# A minibinder against a Corynebacterium phosphatase-domain protein

The target was a phosphotyrosine protein phosphatase I domain-containing protein from Corynebacterium, and the sequence used may be a single domain of it.

Target sequence: MSEILYVSGSNMGMSRIAEGLTRHVAPSVTVFSAGIDVDPDDRGVDEDARLACAEIGARCDGDPLQLTASLADRADVVVVLGDIDVSDHVAPDVATQRWEIRDPADDGIRGVERYRRLRDDLRERIIGVLKELGDDPTAH

Starting binder, 70 residues: QRLFGERPSEERMLAVIRHRLRKLAARGGGESSRRVRQFLRAYFLRNQFSDAEFQRLFEQARQEVQAEQQ

Co-folded model of the target and the binder:
């Protein structure tokens, strides 16, 4: 029914968690993630991000995906994770929102614990955007 | 400063509605028009538009897209 696109820089960490969590809590929603500057040699996902997802049964599969205009145009909402510029790829008629996400690395928190904290923050925001789309997984 | 609360133009917000309503029409009724309207209203309010401004612009875009589909 709804289609969500999460965008980050490399598509190796935060946007992969957002995609995996969304699919986990709302399996009927179509969800993708992409990066604005994907390294064409990158494969898979950051191992610590994958481990943080796996702890709650969410999957972070596949390889990073470069953001394109056609991918963004398909989405019902594009969610930009952090302070990155998507204007080269996302047309102005595409509904777009930005999440200002505090990276625990700025507080010196590294590894899987960094991604656990990101996962927990993202989960709350994901429920929020799902409510806006009418796909609230907590609704009765 | 790019972060101060300058809202998008009405023209841009109309384009967002038209784009989304065209998708709804192309999906052939497999998608709730009420849910699409609710999302667009939330999106407008997030972007500093009033409910009255949303209702006016939504109706304008709805009529435009409906005419295209005839």
């Amino acid at each position: 029914m709804s289609e969500i696109l999460y965008v980050s820089g490399s598509n190796m960490g935060m946007s992969r968690i957002a995609e995996g969590l969304t699919r986990h809590v709302a399996p009927s929603v179509t969800v993708f993630s992409a990066g604005i500057d994907v390294d064409p040699d990158d494969r898979g996902v950051d191992e610590d991000a994958r481990l943080a997802c796996a702890e709650i049964g969410a999957r972070c599969d596949g390889d990073p995906l470069q953001l394109t205009a056609s991918l963004a145009d398909r989405a019902d909402v594009v969610v930009v994770l952090g302070d990155i510029d998507v204007s080269d790829h996302v047309a102005p008629d595409v509904a777009t929102q930005r999440w200002e996400i505090r990276d625990p690395a700025d507080d010196g928190i590294r590894g899987v614990e960094r991604y656990r904290r990101l996962r927990d923050d993202l989960r709350e925001r994901i429920i929020g955007v799902l409510k806006e789309l009418g796909d609230d997984p907590t609704a009765h | 400063q790019r972060l101060f609360g300058e809202r998008p133009s009405e023209e841009r917000m109309l384009a967002v509605i038209r784009h989304r309503l065209r998708k709804l029409a192309a999906r052939g009724g497999g998608e709730s028009s009420r849910r699409v309207r609710q999302f667009l209203r939330a999106y407008f309010l997030r972007n500093q538009f009033s409910d009255a401004e949303f209702q006016r612009l939504f109706e304008q875009a709805r009529q435009e897209v409906q005419a295209e589909q005839q």

The site on the target combined the acidic residues Asp73, Asp76, Asp93, Glu132 and Asp135 with a nonpolar patch formed by Val77, Ala95 and Leu133. The binder faced it with its first two helices. Every structure and outcome described here came from computational prediction rather than measurement. Each variant was made from the running best, initially the starting design.

## The two helices facing the site

Once R20M+F39R+R46Y was introduced, the predicted interaction weakened greatly. The binder's Arg20 and Arg46 had formed salt bridges with target Asp76 and Glu132, while its Phe39 had covered the nonpolar patch. The variant could not be placed reliably on the target, plausibly because it removed both bridges and brought a charge to a nonpolar surface.

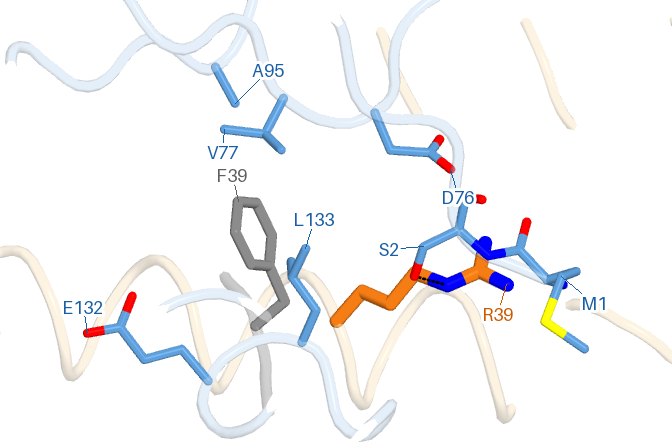
F39R near target Val77, Ala95 and Leu133, with the old side chain gray, the new one orange and target residues blue. Each close-up shows one of several predicted models, with close polar atoms joined by dashes; the text goes by what most predictions agree on, which may be fewer bonds.

H19N+E31W+Y43V+R46N likely disfavored complex formation, and by a wide margin. Binder His19 had hydrogen-bonded to target Asp73, and binder Tyr43 had rested against Ala95 and Thr96, bonding to the latter's backbone. Replacing the binder's loop residue Glu31 removed a negative charge near target Asp76, but the Arg46 bridge went too. No dependable complex emerged to show which change mattered.

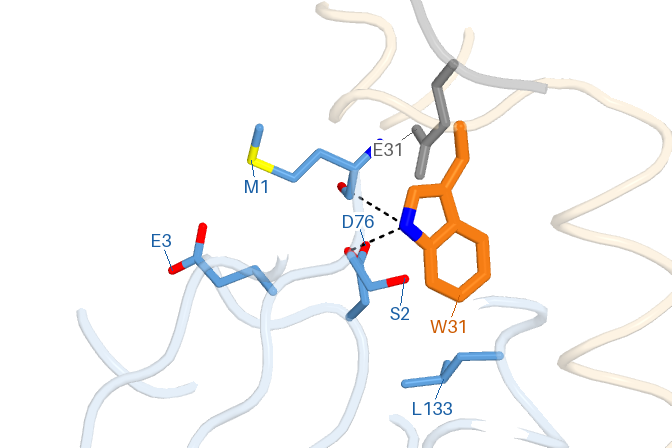
E31W with target Met1, Ser2, Glu3, Asp76 and Leu133.

When R12I+R27S+F39H was assessed, the binder was predicted to perform like the running best. Its Ile12 only grazed target Pro92, where arginine had made a backbone hydrogen bond, and Ser27 gave up a salt bridge to target Asp76. His39 kept contact with target Leu133 alone, and binder Lys23 lost its backbone bonds to Asp73 and Ala75. The contacts did not explain why these losses were tolerated, and the variant was not kept.

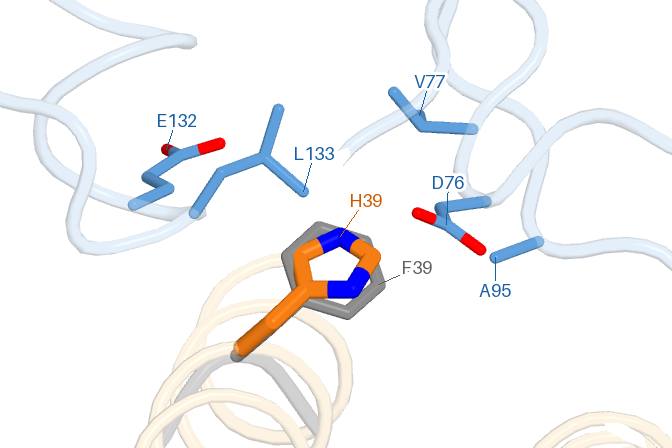
F39H with target Val77, Ala95, Glu132 and Leu133.

The computed outcome of E31D+F39Y+A42R for engagement of the target was a large loss. Binder Ala42 had sat against target Glu132, which Phe39 also touched. A long arginine may have crowded that spot despite its complementary charge, or the tyrosine hydroxyl may have suited the nonpolar patch poorly. Without a credible bound structure, both remained conjectures.

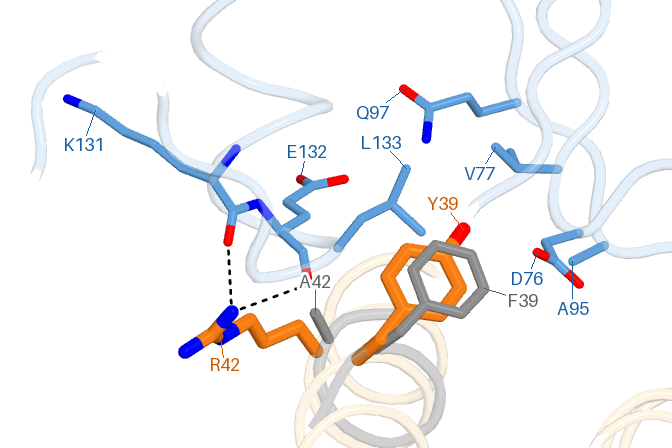
F39Y+A42R with target Val77, Ala95, Gln97, Glu132 and Leu133.

## The edges near target Asp93 and Lys131

Against the running best, R12Q+H19N+F49Y was predicted to be better. In binder helix 1, His19 had reached target Asp73, Asp93 and Val94; the smaller Asn19 settled against Asp93 and hydrogen-bonded to its backbone, a job that suits a short amide. Gln12 let go of target Pro92, and loop position 49 stayed out of contact. Binder Lys23 lost its bridge to Asp76 and its bond to the Arg74 backbone. Asn19 was a plausible contributor, though it was not tested alone. All three substitutions were carried forward.

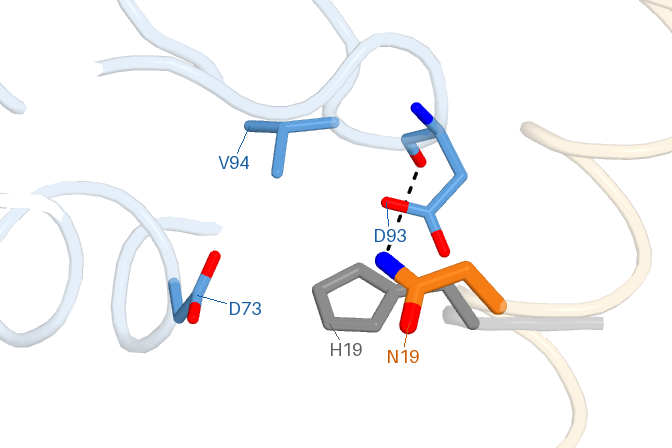
H19N with target Asp73, Asp93 and Val94.

Engineered into the running best, F4Y+Q38N+D51E preserved predicted binding. In binder helix 2, Gln38 had hydrogen-bonded to the backbone of target Lys131, whereas the shorter Asn38 merely brushed Glu132. Binder positions 4 and 51 had no lasting contact before or after. The Lys131 bond therefore seemed dispensable, and the running best stood.

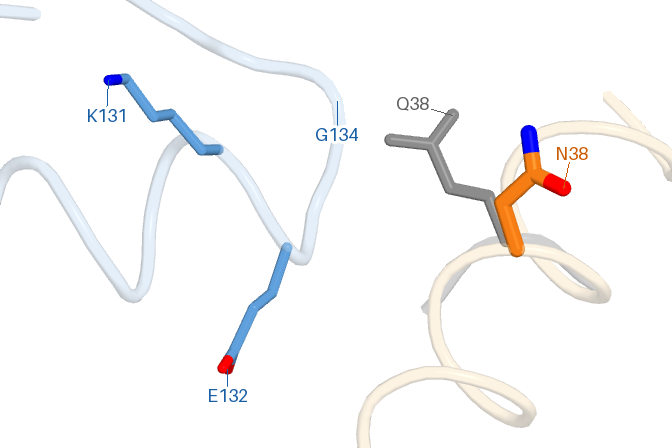
Q38N with target Lys131, Glu132 and Gly134.

## The nonpolar patch and its acidic border

Once E31Y+R35Q+Y43S was introduced, the modelled interaction weakened sharply. Binder Arg35 had paired with target Asp135 and bonded to the Leu133 backbone. Neutral glutamine could not form that salt bridge, and serine was probably too short to replace the Tyr43 ring against target Ala95 and Thr96. The variant's own placement was uncertain.

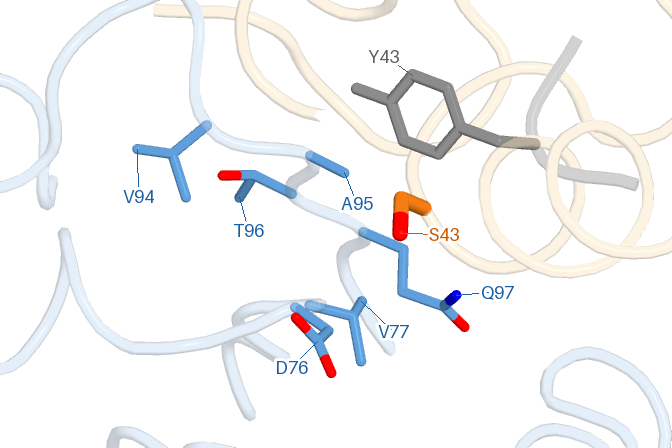
Y43S, overlaid on the earlier design's pose, with target Ala95, Thr96 and Gln97.

R2P+K23E+F39L likely disfavored complex formation severely. Binder Arg2 had bridged to target Glu100, and Lys23 had donated hydrogen bonds to the backbones of target Asp73 and Ala75. Glutamate could not donate those bonds and would have faced an acidic surface. Leu39 remained nonpolar but lacked the flat ring. No trustworthy complex was available to separate these effects.

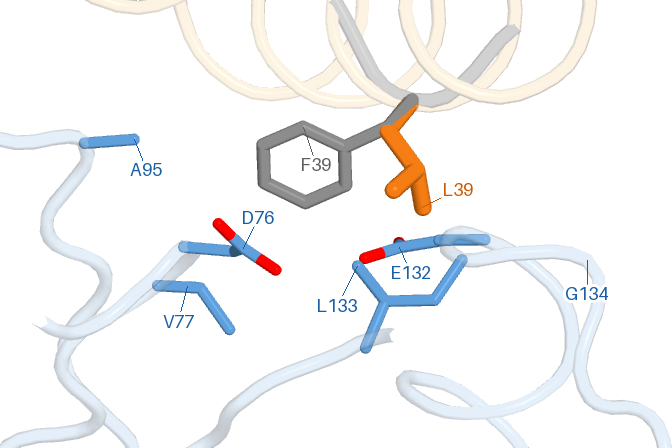
F39L, overlaid on the earlier design's pose, with target Val77, Ala95 and Leu133.

When E31Y+F39L+R46T was assessed, the binder fell far short of the running best in the prediction. Its Arg46 had hydrogen-bonded to target Gln97 as well as pairing with Glu132, and threonine had neither the reach nor the charge to do the same. Leu39 again appeared in a variant with no settled binding mode, but again alongside other suspect changes.

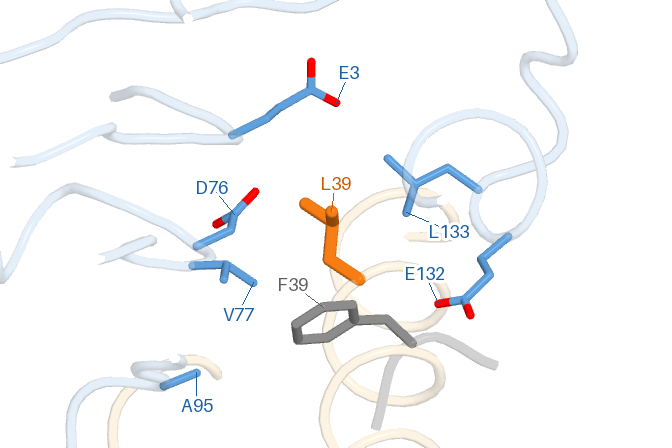
F39L with target Val77, Ala95, Glu132 and Leu133.

The predicted outcome of N19D+K23I+Y43S+R46V for target engagement was a heavy loss. Asp19 put a negative charge where the binder had met target Asp93, and Ile23 could not make the lysine's backbone bonds. Helix 2 simultaneously lost its tyrosine ring and its bridge to target Glu132. Disrupting both helices probably explained why no convincing complex was found.

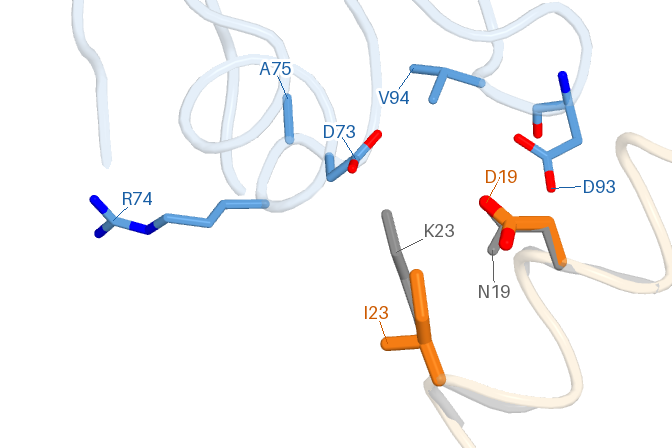
K23I+N19D, overlaid on the earlier design's pose, with target Asp73, Ala75 and Asp93.

Compared with the running best, V16I+N19R+F39R was computed to be far worse. Binder Val16 had fitted against target Asp93 and Ala95, with Asn19 also on Asp93. Larger side chains may have crowded this close approach, while Arg39 again set a charge opposite the nonpolar patch. The new contacts could not be established.

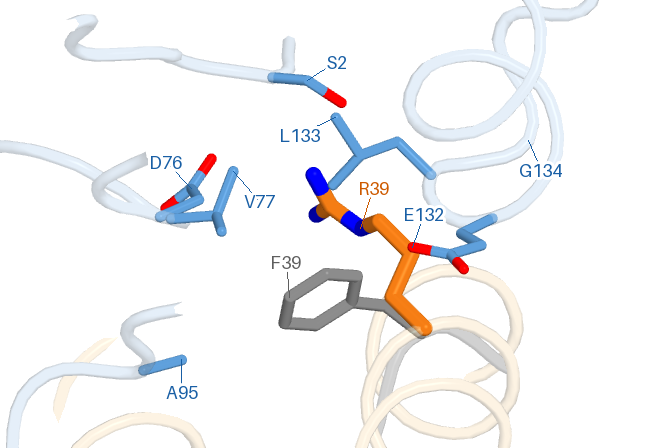
F39R, overlaid on the earlier design's pose, with target Val77, Ala95 and Leu133.

Built into the running best, N19I+K23V+R27Y greatly loosened predicted binding. These helix 1 positions had supplied backbone bonds to target Asp93, Asp73 and Ala75 and a salt bridge to Asp76. The variant had no well-defined position on the target. Since losing Arg27 had been tolerated earlier, the nonpolar side chains at 19 and 23, or the bulk of Tyr27, were likelier causes than the missing bridge.

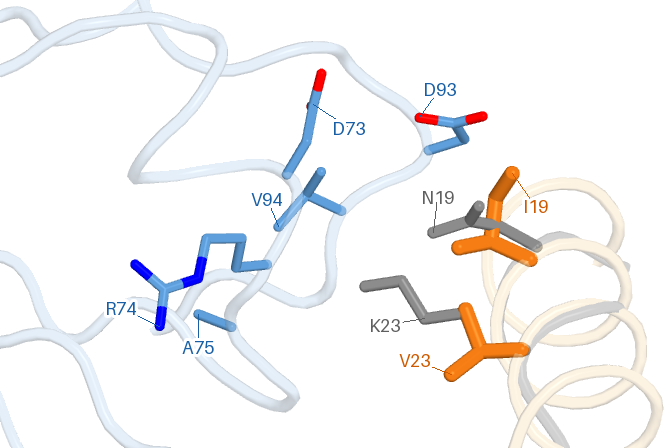
K23V+N19I, overlaid on the earlier design's pose, with target Asp73, Ala75 and Asp93.

Once A15N+E31L+F39R+Y43N was introduced, the interaction was expected to weaken drastically. The binder's small Ala15 had lain against target Asp93, and the rings of Phe39 and Tyr43 had both touched target Ala95. Exchanging both rings for polar side chains probably left the nonpolar patch poorly covered, although no reliable structure showed this.

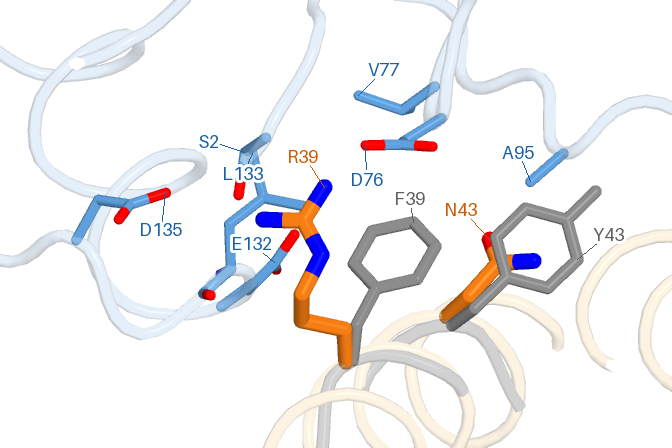
F39R+Y43N, overlaid on the earlier design's pose, with target Val77, Ala95 and Leu133.

## The contact helices and their surroundings

N19H+L24I+A25L likely disfavored complex formation. The restored binder His19 hydrogen-bonded to target Asp73 and touched Asp93 and Val94, but lacked the Asp93 backbone bond. Binder Lys23 regained its links to Arg74 and Asp76, and Arg20 leaned on target Asp76, while positions 24 and 25 stayed clear. Added contacts thus did not ensure a better design. The result fitted a preference for Asn19 without isolating it.

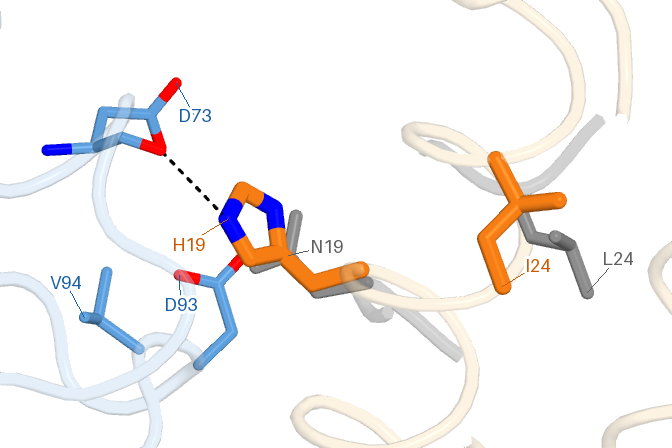
N19H+L24I with target Asp73, Asp93 and Val94.

When F4Y+R34A+Q38N+L45R was assessed, the binder was predicted to outperform the running best. Its Asn38 again traded the bond to target Lys131 for a glancing touch on Glu132, and the other positions made no persistent contact. F4Y and Q38N had already appeared in a neutral variant, which hinted at a role for R34A or L45R in helix 2, though the contacts offered no explanation. All four were carried forward.

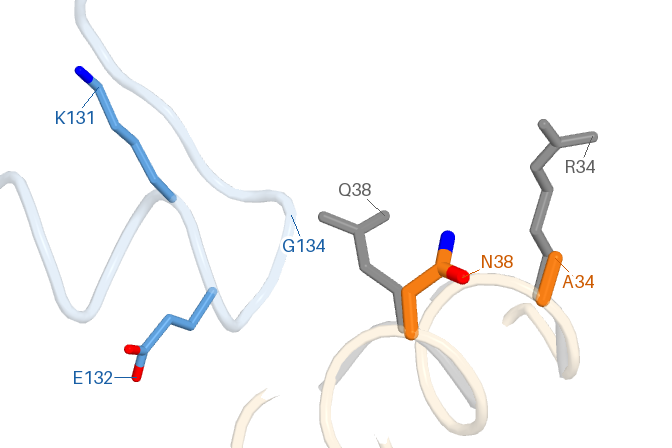
Q38N+R34A with target Lys131, Glu132 and Gly134.

The modelled outcome of V16I+R20E+R46Y for engagement was a large loss. Glu20 reversed a binder charge that had paired with target Asp76, and Tyr46 could not keep the bridge to target Glu132. Ile16 added bulk where valine had met the target. Poorer charge matching was a reasonable inference, but the bound arrangement was unresolved.

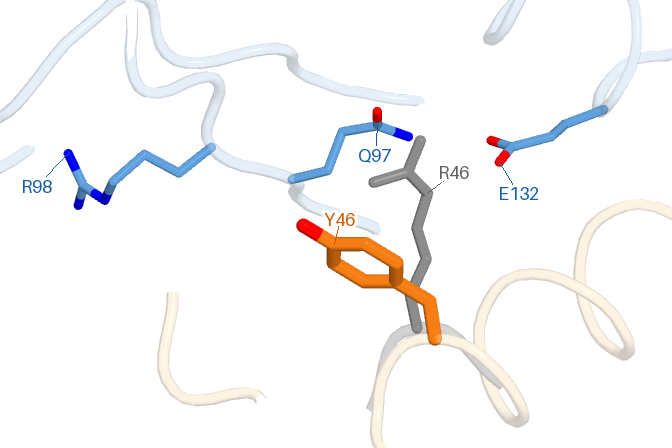
R46Y, overlaid on the earlier design's pose, with target Gln97, Arg98 and Glu132.

Relative to the running best, I17S+A25V+Q63A came out better in the prediction. Binder positions 17 and 25 in helix 1 and 63 in helix 3 had no stable target contact in either form, and binder Tyr43 ceased to rest on target Thr96. The contacts did not account for the gain; a shift in the binder's own packing was one possibility. This variant became the running best.

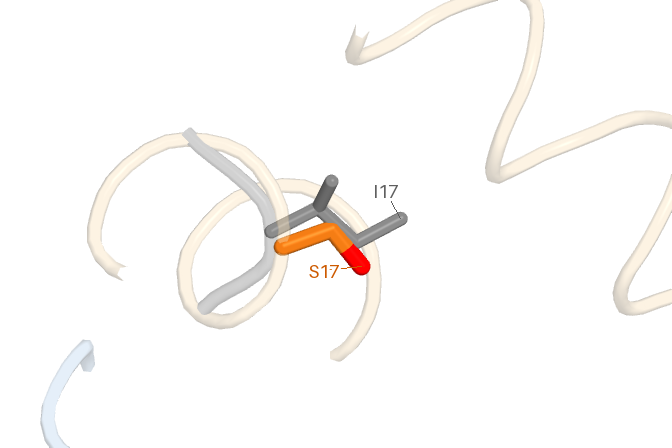
I17S, with no target residue near enough to be drawn.

Engineered into the running best, Q1A+A15R+R35Y loosened predicted binding severely. Binder Gln1 had only skimmed target Asp85 and Arg98, but Arg35 had bonded to target Ser2 and the Leu133 backbone while pairing with Asp135. Tyrosine lacked the charge for that network, and Arg15 may have been too large for alanine's place against target Asp93. No clear binding mode remained.

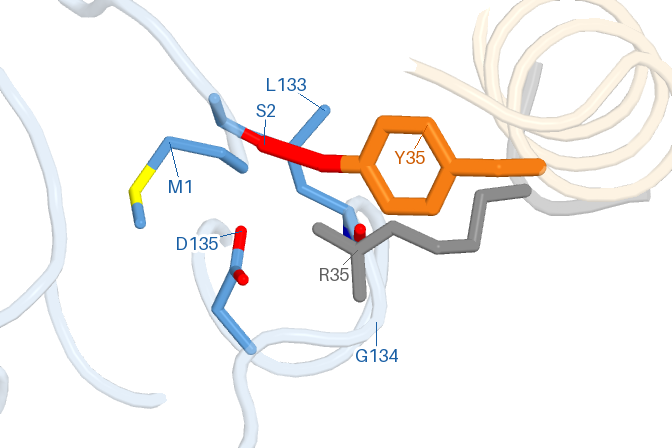
R35Y with target Ser2, Leu133, Gly134 and Asp135.

Once R20F+E31G+Y43F+A52E was introduced, the computed interaction weakened. Binder Phe20 still touched target Asp76 but formed no salt bridge, while Phe43 kept the contact with target Ala95. Gly31 removed the like charge near target Asp76, and binder position 52 remained out of contact. The lost bridge was a plausible cost, although a more flexible loop or the missing hydroxyl could also have contributed.

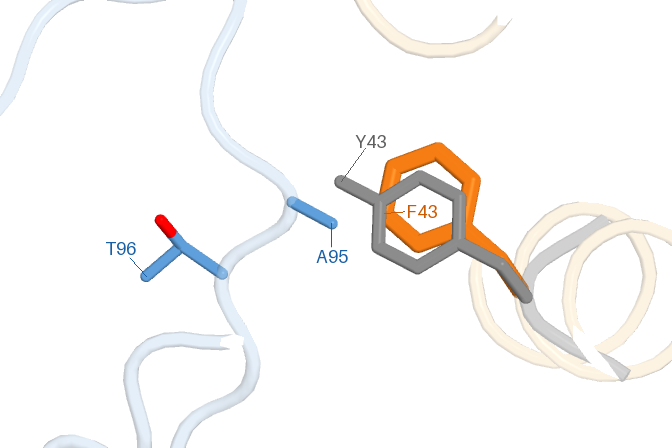
Y43F with target Ala95 and Thr96.

## The interface as a whole

The best design combined R12Q+H19N+F49Y, F4Y+R34A+Q38N+L45R and I17S+A25V+Q63A. It was predicted to be far better than the start, with a confidently modelled interface, even though most of its substitutions lay outside direct contact.

Final binder: QRLYGERPSEEQMLAVSRNRLRKLVARGGGESSARVRNFLRAYFRRNQYSDAEFQRLFEQARAEVQAEQQ

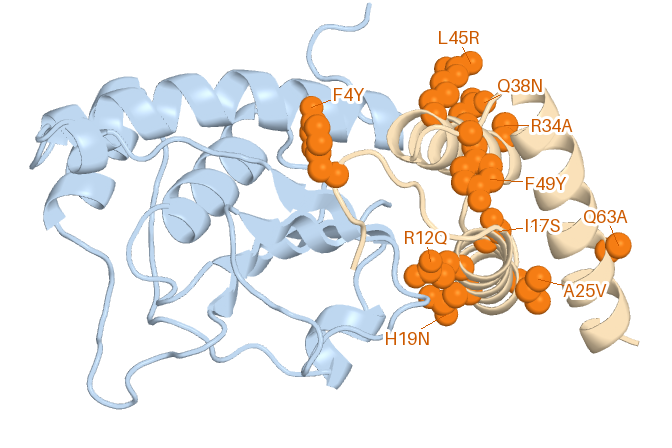
The final complex, with the target pale blue, the binder pale orange and side chains that differ from the start as orange spheres.

The predictions favored a binder with aromatic rings over the nonpolar patch and positive charges around it. In helix 2, Phe39 covered target Val77, Ala95 and Leu133, and Tyr43 met Ala95, while binder Arg35 and Arg46 paired with Asp135 and Glu132. In helix 1, Asn19 and Lys23 hydrogen-bonded to the target backbone, and Arg20 and Arg27 paired with target Asp76. The binder's compact Ala15, Val16 and Ala42 occupied the close approaches. There was some latitude, since one variant tolerated both His39 and the loss of Arg27.

The predictions disfavored variants with arginine or leucine at binder position 39, a nonaromatic residue at 43, larger residues at 15, 16 or 42, or no positive charge at 20, 23, 35 or 46. No variant that replaced Glu31 improved, despite its nearness to target Asp76. Because substitutions always came in groups, these preferences were inferences from patterns across variants. Overall, the predictions favored keeping the aromatic and charged contacts, using a short amide at 19, and exploring the positions around them.